# Recognizing DprA: A Minibinder Interface, Residue by Residue

The target is the DNA processing protein DprA from *Brachybacterium*, and the binder is a 93-residue minibinder. Every structure and every outcome below is a model-based prediction, and none has been tested at the bench.

Target sequence: MTDQTLTIHGRQVTARGNLDLLVAPGRVLITGSRASTPYGEAVTTSTTEMLTQRGAILIASTAYGIDGTAVRAARPDRTVLVQAAGLNRPYPRGNAHLAHHVQDQGGLLLTVATDPDAGPTRWDLLDAAALRGAIAHHALFVEGAHRSTAYGASLTCPSVWAVPGPLTSAASAFPLRLLREGAQLWTEDPADADLIATANNTTHPYRGEHSDLLNHRRHAA

Starting binder sequence: MSEKTKKVAEEIKETISKILKEFLKEHGLEKVKFDIEILPNKGDRFFANIMLYVSDKQNNKLLLLQDELSDKFEEALGDLVSDFLINSKSYAD

A model of the two together, with the target as the first chain:
């Protein structure tokens, strides 16, 4: 299958796979720490299963921790991976098989990288996080320390959910911050899961304008 | 990977390993095991991916210290390494 170039929120993106997933309803980003806890992994698995049973499309990366856990729990043919590395160079090595599986099983791979063989850069990791939020109807943050690379997705997604965690856990810092700032509380309520899984393509025009953030970060590099 | 690039990658790995061992010892974590993967990237820069094998208590302590550790890596290798990603995996006790 030949790689294609898309324009998403004014940005050139390389795509490989089933593009119909980008216009389907029920797109949910599930993301968080690369240093996830057993609690975070358990919640990620149960949440992802709950949402995919309802027909949701997973938006994720193959990062270690929360993202990789979500990918393992989801249906590969209803998964959109938004990567920071070239699509010929899956990242990280320990989760490269997840990217291959999504590709081989009819999912979608996107990347912000212009070189198909490039490893990731910090700017591409930040740009990819912002893009994941921008194409999702809902974003769900499970765990993260206070310096989370997922921050950009919390700015670009029109609807933000956060998982509560213990005050004594450094892995709860970012979701607790999001909750203090007005994010919706995720407790695996079936009505909330139904809302997320049936979300349509249009939420708020003003949140779609966060594509300027992606373009700005590219110029700053 | 060219022989020059492999040699530089090995030197980067050794430097990260030394910094990490000293940091872990300083904080009472000298038994924490780790793996380091160094990848060449655009230009003459590298990407470092570090996996720490930790208990939950060790992970929580390292998360509170991650800025300090990252600053040490940036000071030593910021000219050669474009980013340092630090990851953790829990093993059963």
């Amino acid at each position: 299958m030949t790689d294609q170039t898309l324009t998403i929120h004014g940005r050139q993106v390389t795509a490989r796979g089933n593009l119909d997933l980008l216009v389907a309803p029920g797109r949910v980003l599930i993301t968080g720490s690369r240093a996830s806890t057993p609690y975070g992994e358990a919640v990620t698995t149960s949440t992802t299963e709950m949402l995919t049973q309802r027909g949701a499309i997973l938006i994720a990366s193959t990062a270690y921790g929360i993202d990789g856990t979500a990918v393992r729990a989801a249906r590969p043919d209803r998964t959109v991976l938004v990567q920071a590395a070239g699509l010929n160079r899956p990242y990280p090595r320990g989760n490269a098989h997840l990217a291959h599986h999504v590709q081989d099983q009819g999912g979608l791979l996107l990347t912000v990288a212009t070189d198909p063989d490039a490893g990731p850069t910090r700017w591409d990791l930040l740009d990819a996080a912002a893009l994941r939020g921008a194409i999702a109807h809902h974003a769900l943050f499970v765990e993260g320390a206070h310096r989370s690379t997922a921050y950009g997705a919390s700015l670009t997604c029109p609807s933000v959910w956060a998982v509560p965690g213990p005050l004594t856990s450094a892995a709860s810092a970012f979701p607790l911050r999001l909750l203090r700032e007005g994010a919706q509380l995720w407790t695996e309520d079936p009505a909330d899961a139904d809302l997320i899984a049936t979300a349509n393509n249009t939420t708020h025009p003003y949140r779609g304008e966060h594509s300027d953030l992606l373009n700005h970060r590219r110029h700053a590099a | 990977m060219s022989e020059k690039t492999k040699k530089v990658a090995e030197e980067i790995k050794e430097t990260i390993s030394k910094i990490l061992k000293e940091f872990l010892k300083e904080h009472g974590l000298e038994k924490v095991k780790f793996d380091i993967e160094i990848l060449p990237n655009k230009g003459d820069r590298f990407f470092a991916n570090i996996m720490l094998y930790v208990s939950d208590k060790q992970n929580n302590k390292l998360l509170l210290l991650q800025d300090e550790l990252s600053d040490k890596f940036e000071e030593a290798l910021g000219d050669l390494v474009s980013d340092f990603l630090i990851n953790s995996k829990s093993y059963a006790d």

## The Y64 and Y91 side, and helix 2

Step 1 makes three mutations to the template, which is here the starting design: M51->I, N59->Y and I86->E. M51, on the binder's strand 2, rests against the target's Y64. N59, on helix 2, uses its side chain to hydrogen-bond the backbone of the target's A35. I86, on strand 3, only grazes the target's R34. The binder with these three mutations is predicted to underperform the template by a wide margin, so the template stays. The model finds no reliable placement for the variant, so its new contacts are unknown. One possible reason is that tyrosine is too bulky for the place where N59 meets A35, but the three changes can't be separated.

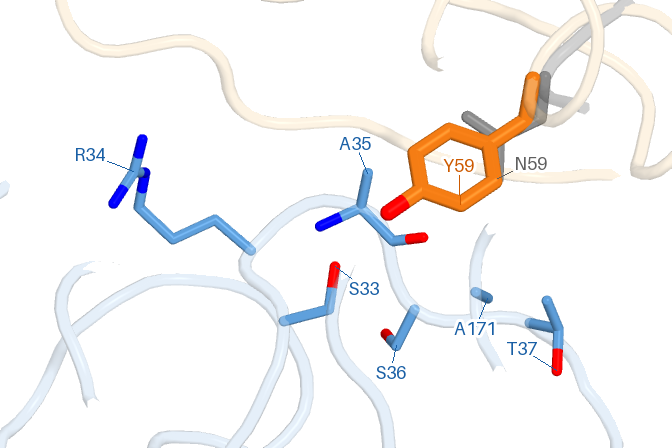
N59->Y laid onto the earlier pose, near the target's S33, R34, A35, S36, T37 and A171; the old side chain is gray, the new one orange and the target's residues blue. These views use one predicted model apiece and draw its polar contacts as dashes; the text follows the consensus of the predictions, so the two can differ.

Step 2 makes one mutation, N49->D, on strand 2. N49 sits near the target's Y64, Y91 and P92 but makes only glancing contact with them. Relative to the template, N49->D makes the predicted interaction with the target much stronger, and the variant becomes the new template. D49 now hydrogen-bonds the target's Y91 and lies against it. The likely reason is charge: a carboxylate is usually a stronger hydrogen-bonding partner than a neutral amide.

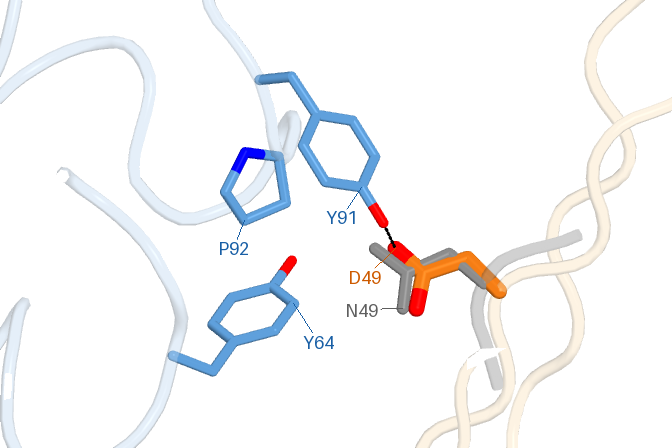
N49->D beside the target's Y64, Y91 and P92.

Step 3 mutates D56->E on helix 2, where D56 touches the target's P38. Against the template, the D56->E variant wins on predicted affinity, by a clear but not large margin, and is carried forward. E56 touches the same proline. Glutamate keeps the negative charge and is slightly longer, but the listed contacts don't change, so they don't explain the gain.

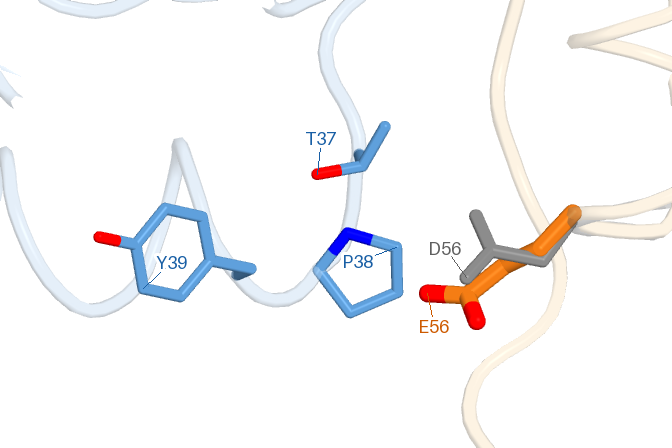
D56->E near the target's T37, P38 and Y39.

## Strand 1 and the arginines around Y91

Step 4 combines L39->F, D49->F and L64->F. L39, on strand 1, lies against the target's Y91, the same tyrosine that D49 hydrogen-bonds. L64, on helix 2, rests on the target's A170. What happens to predicted binding with this trio is that it goes down steeply, and the template is kept. No trustworthy pose emerges, so there are no new contacts to read. Phenylalanine cannot make D49's hydrogen bond, which may contribute, but the loss belongs to the set as a whole.

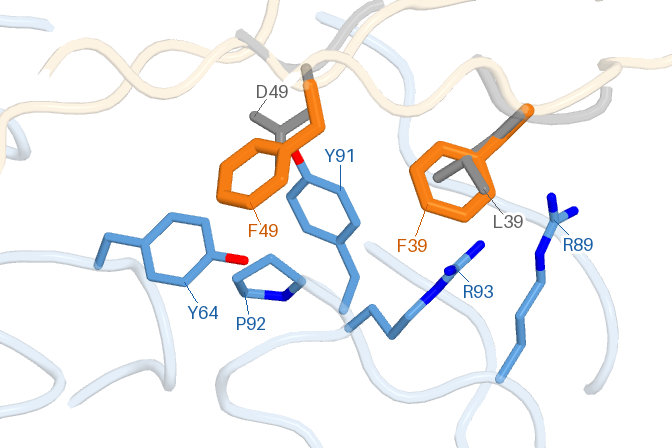
D49->F and L39->F laid onto the earlier pose, near the target's Y64, R89, Y91, P92 and R93.

Step 5 combines L39->E, F47->L and S90->V. L39 still lies against the target's Y91. F47, on strand 2, covers the target's Y91, P120 and L125. S90, on strand 3, hydrogen-bonds the backbone of the target's S36 through its side chain. Bottom line on the three together: improved predicted binding, by a clear margin, and a new template. E39 forms salt bridges with the target's R89 and R93. L47 keeps Y91 and P120 but gives up L125, while V90 exchanges its hydrogen bond for contact with S36, T37 and P38. Elsewhere, I86 gains a hydrogen bond from its backbone to the target's R34, E37 no longer lies against R93, and L85 leaves R34. The new acid facing two arginines is a plausible source of the gain, though no variant isolates it.

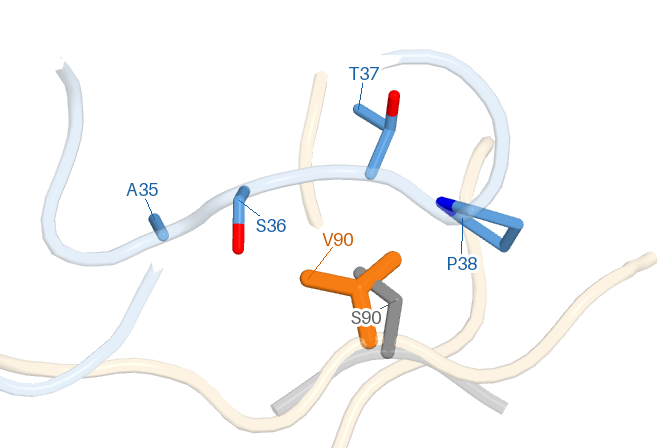
S90->V beside the target's A35, S36, T37 and P38.

## Helix 2 and the loop before strand 3

Step 6 mutates Q58->D on helix 2, at a residue with no lasting contact to the target. Q58->D in the binder is expected to leave affinity for the target about where it was, and the template is unchanged. D58 makes no lasting contact either. Away from the target's surface, the added negative charge probably has little to act on.

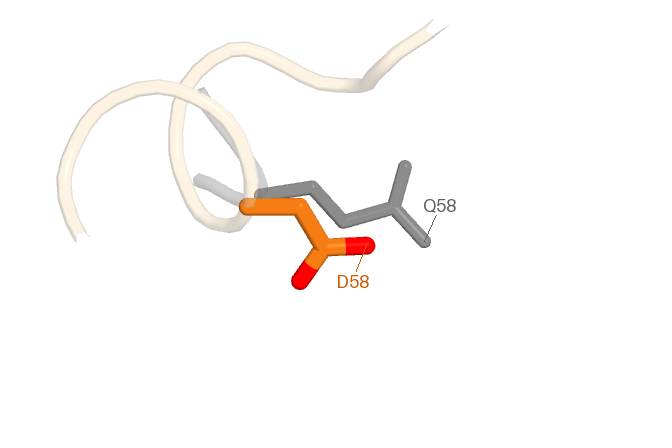
Q58->D, with no target residue close enough to be drawn.

Step 7 mutates S82->D in the loop leading to strand 3. S82, too, has no lasting contact with the target. The binder with S82->D is predicted to underperform the template by a wide margin and is set aside. D82 now touches the target's T121, but the whole pose shifts. D49 leaves Y91 and hydrogen-bonds Y64 instead, M51 loses Y64, and the binder's R45 ends up near the target's R122, where like charges repel. D67 gains a backbone hydrogen bond to the target's R147. The disturbed contacts around the two tyrosines probably outweigh the one made by D82.

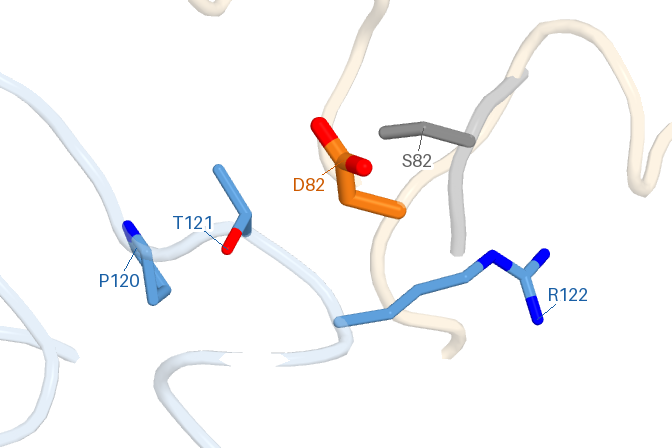
S82->D near the target's P120, T121 and R122.

## Strand 1 along G119 and P120

Step 8 mutates K42->A on strand 1, where K42 lies against the target's T121. Relative to the template, K42->A makes the predicted interaction neither stronger nor weaker, and the template stays. A42 has no lasting contact with the target. The lysine's contact with T121 therefore seems to contribute little.

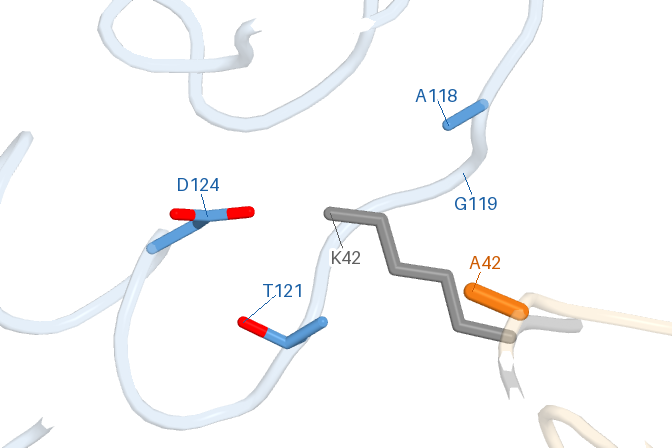
K42->A near the target's A118, G119, T121 and D124.

Step 9 combines E37->G, N41->H and V90->L. E37, on strand 1, forms a salt bridge with the target's R93. N41, on the same strand, uses its side chain to hydrogen-bond the backbone of the target's G119 and P120, and also rests on G119. V90 covers S36, T37 and P38. Against the template, the triple variant loses heavily on predicted affinity and is not carried forward. Its placement is too uncertain to show new contacts. Glycine has no side chain with which to hold R93, a likely cost, but the share of each mutation is unknown.

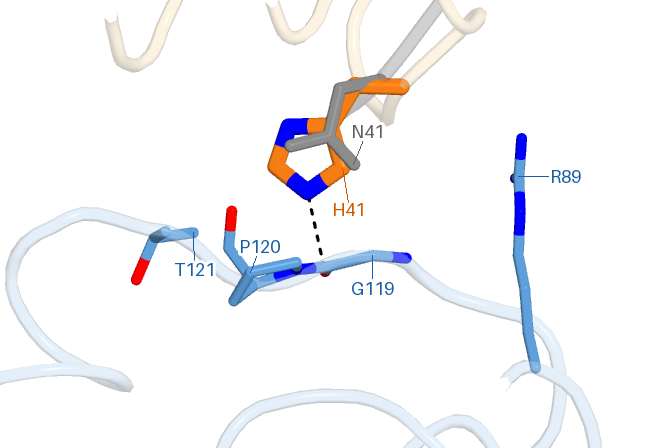
N41->H near the target's R89, G119, P120 and T121.

Step 10 combines P40->K, N41->G and I86->V. P40, on strand 1, hydrogen-bonds the target's R89 through its backbone, N41 holds G119 and P120 as before, and I86 hydrogen-bonds R34 through its backbone. What happens to predicted binding with this set is that it stays put, as does the template. K40 merely brushes G119, and G41 brushes G119 and P120. V86 keeps the backbone bond to R34. E39 gives up R93 and moves against Y91, K42 reaches the target's D115, D83 meets R122, and L85 loses Y91. The new contacts may offset the lost ones, so N41's hydrogen bonds look replaceable in this combination.

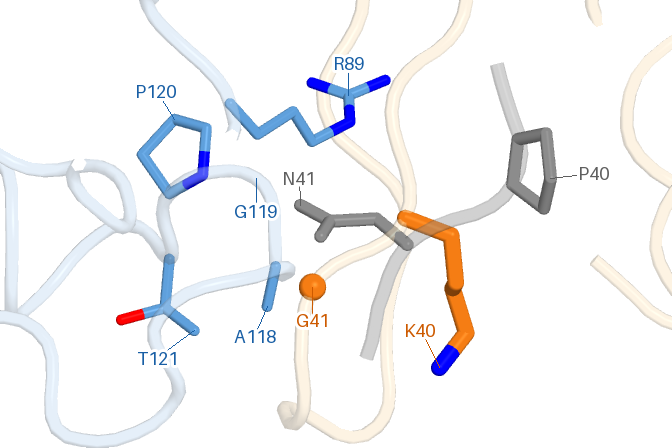
N41->G and P40->K near the target's R89, A118, G119, P120 and T121.

## Strand 3 beside R34, and the tyrosines again

Step 11 mutates S88->N on strand 3. S88 pairs backbone to backbone with the target's R34 and rests on the target's A35. Bottom line on S88->N: predicted binding is essentially unaffected, and the template stays. N88 keeps both contacts. Since the pairing with R34 runs through the backbone, a change from one polar side chain to another can plausibly leave it intact.

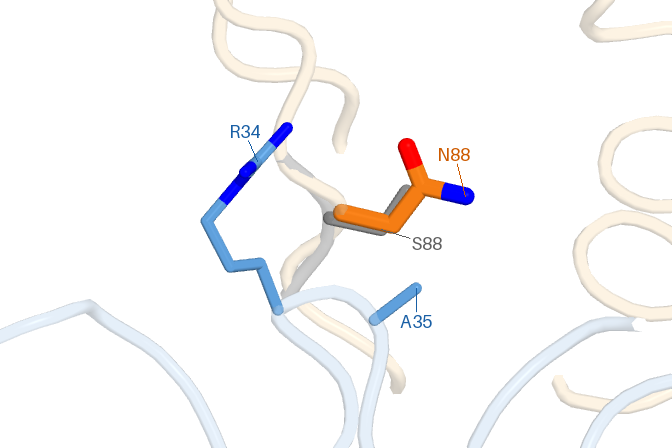
S88->N beside the target's R34 and A35.

Step 12 mutates M51->E on strand 2, where M51 rests against the target's Y64. M51->E in the binder is expected to lower affinity for the target sharply, and the template is kept. E51 finds no lasting contact. D49 moves its hydrogen bond from Y91 to Y64, and E56 leaves P38. D67 and D71 both gain contacts with the target's R147, the first a backbone hydrogen bond and the second a salt bridge, without rescuing the prediction. A charged side chain is probably a poor substitute for a greasy one against an aromatic ring.

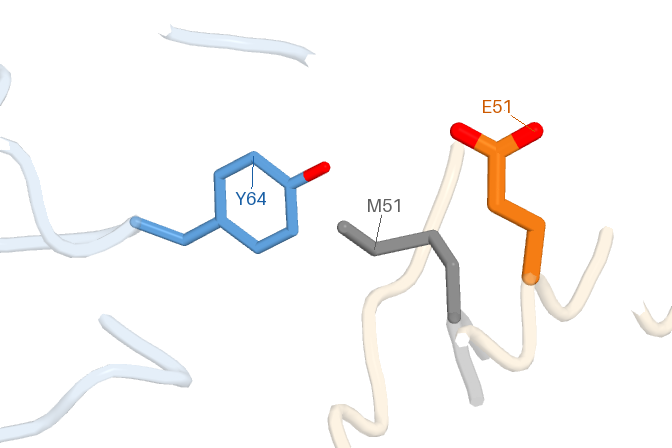
M51->E facing the target's Y64.

Step 13 combines D49->R, L64->M and N87->L. D49 hydrogen-bonds Y91, L64 rests on A170, and N87, on strand 3, hydrogen-bonds the target's R34 while lying against R34 and Y64. The binder with these three mutations is predicted to underperform the template by a wide margin, and the template holds. The model cannot place it reliably, so no contacts can be compared. Leucine's side chain cannot hydrogen-bond R34, which may be part of the cost, but the three effects stay entangled.

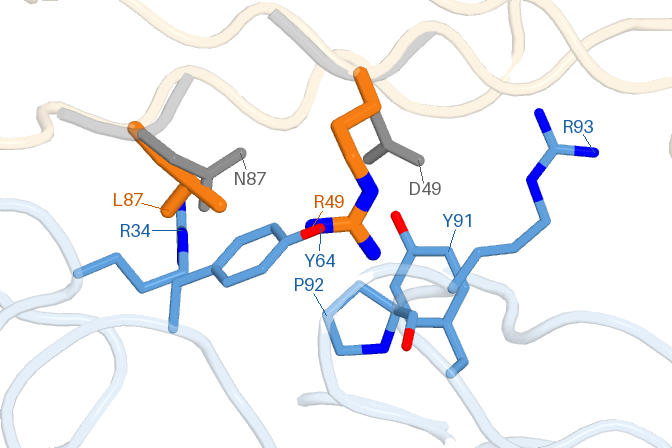
N87->L and D49->R laid onto the earlier pose, near the target's R34, Y64, Y91, P92 and R93.

## The helix 2 contacts and the strands beside them

Step 14 combines E37->Q, L63->W and D83->F. E37 forms its salt bridge with R93, L63 on helix 2 rests on the target's A170 and A171, and D83 on strand 3 grazes R122 and L125. Relative to the template, the trio makes the predicted interaction weaker, and it is dropped. W63 spreads over the target's S33, A35, G144, A145, A170 and A171, F83 covers L125, and L85 gains R34 and Y64. Q37, however, only grazes R93, E39 no longer lies against R93, and L64 loses A170. Uncharged glutamine cannot keep the salt bridge, one likely cost that the broader contact does not repay.

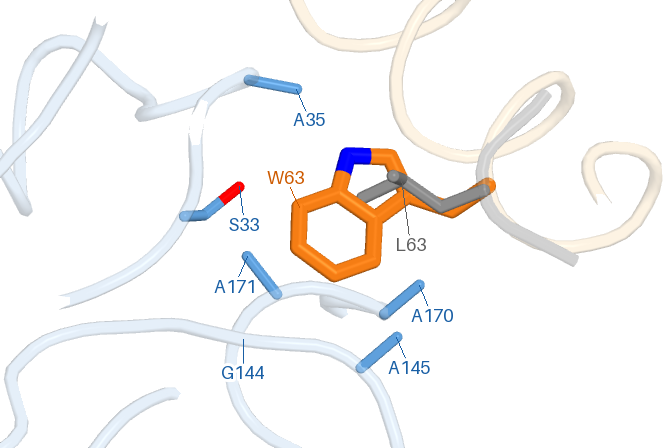
L63->W among the target's S33, A35, G144, A145, A170 and A171.

Step 15 mutates N59->Q on helix 2, at the side chain that hydrogen-bonds the backbone of A35. Against the template, the N59->Q variant loses on predicted affinity, clearly though not drastically, and the template remains. Q59 hydrogen-bonds the backbone of S36 instead and touches T37. N60 gains contact with the target's S169, but D49 moves from Y91 to Y64, and M51 loses Y64. The extra length of glutamine probably carries it past the spot that suits asparagine.

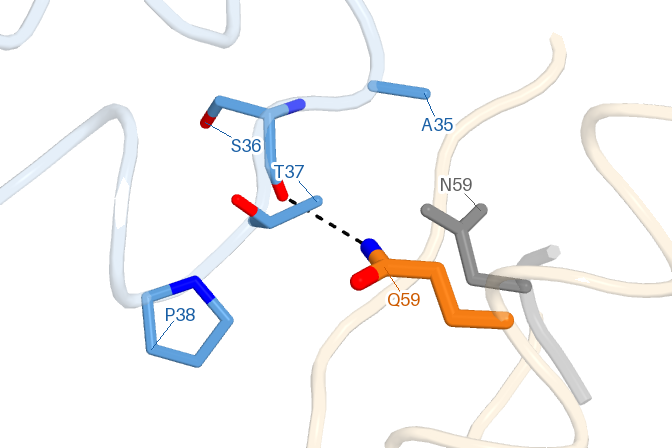
N59->Q near the target's A35, S36, T37 and P38.

Step 16 mutates S88->V on strand 3, at the residue paired with R34 through its backbone. What happens to predicted binding with S88->V is that it goes down steeply, so the template is retained. V88 still touches A35, but the pairing with R34 is gone. I86 also loses its backbone bond to R34, N59 its bond to A35, and L63 its contact with A171, while K42 gains D115. Valine is nonpolar and branched close to the backbone, which may disturb this edge in a way that asparagine did not.

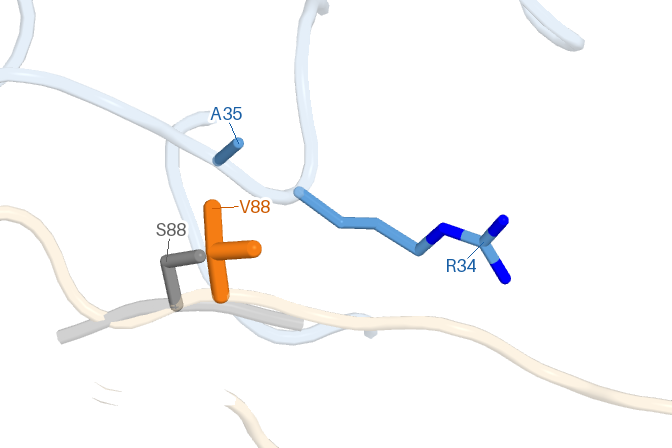
S88->V beside the target's R34 and A35.

Step 17 mutates L47->K on strand 2, where L47 covers Y91 and P120. Bottom line on L47->K: poorer predicted binding, by a clear margin, and the template stands. K47 touches the same two residues. D83 gains a hydrogen bond to the backbone of R122, while N41 no longer rests on G119. Contact is kept but character is not: a charged amine is probably less at home than leucine against this largely nonpolar patch.

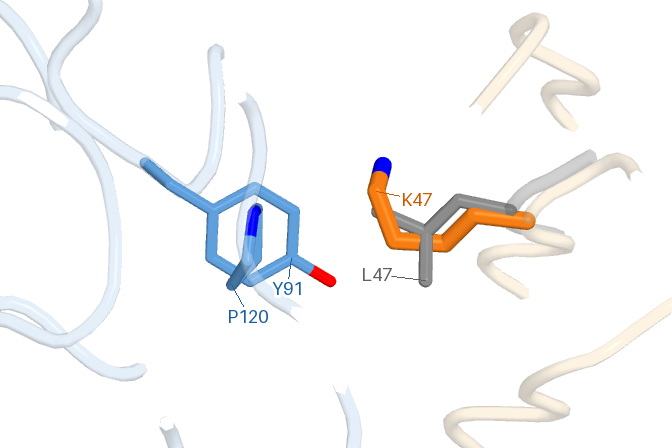
L47->K over the target's Y91 and P120.

The best design overall is the one from step 5, which carries N49->D, D56->E, L39->E, F47->L and S90->V. It is predicted to bind far better than the starting design.

Final binder sequence: MSEKTKKVAEEIKETISKILKEFLKEHGLEKVKFDIEIEPNKGDRFLADIMLYVSEKQNNKLLLLQDELSDKFEEALGDLVSDFLINSKVYAD

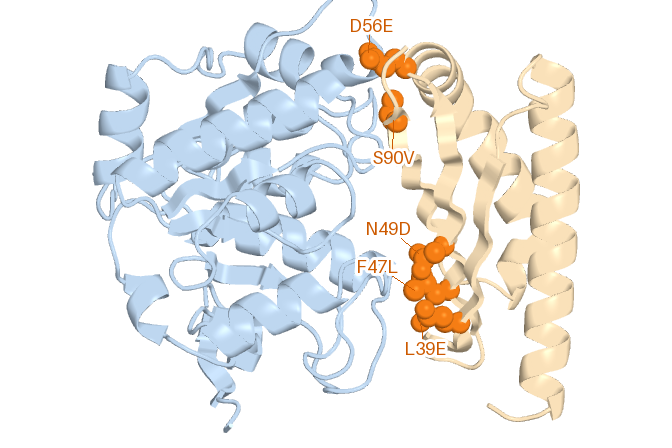
The whole final complex, with the target pale blue, the binder pale orange and the side chains that differ from the start shown as orange spheres.

## What this target wants from a binder

The predictions favor acids facing the target's arginines and Y91. Aspartate at 49 has the clearest support: it brought a large gain on its own, and the sets that replaced it with phenylalanine or arginine failed. Glutamates at 37 and 39 suit R89 and R93, though both were only ever changed in company.

Beside the acids, the predictions favor nonpolar side chains: methionine at 51 against Y64, and leucine at 47 over Y91 and P120. A charge at either place is costly. Leucines at 63 and 64 fit the target's alanines, and larger or different side chains there appeared only in losing sets.

Near A35, asparagine at 59 is favored over the longer glutamine. Position 88 should protect the backbone pairing with R34: serine and asparagine do, valine does not. N87 also holds R34, though its only replacement came in a mixed set. Glutamate at 56 is favored over aspartate for reasons the contacts don't reveal, and valine at 90 arrived with a winning set.

Positions 42 and 58 look tolerant of the changes tried, as do 40, 41 and 86 in the one combination that held level. Position 82 is a warning that a residue without contacts can still matter, since an aspartate there shifts the whole pose. More contact is no guarantee either, so a new side chain is best judged by whether it leaves the contacts with R34, Y64, Y91 and R93 in place.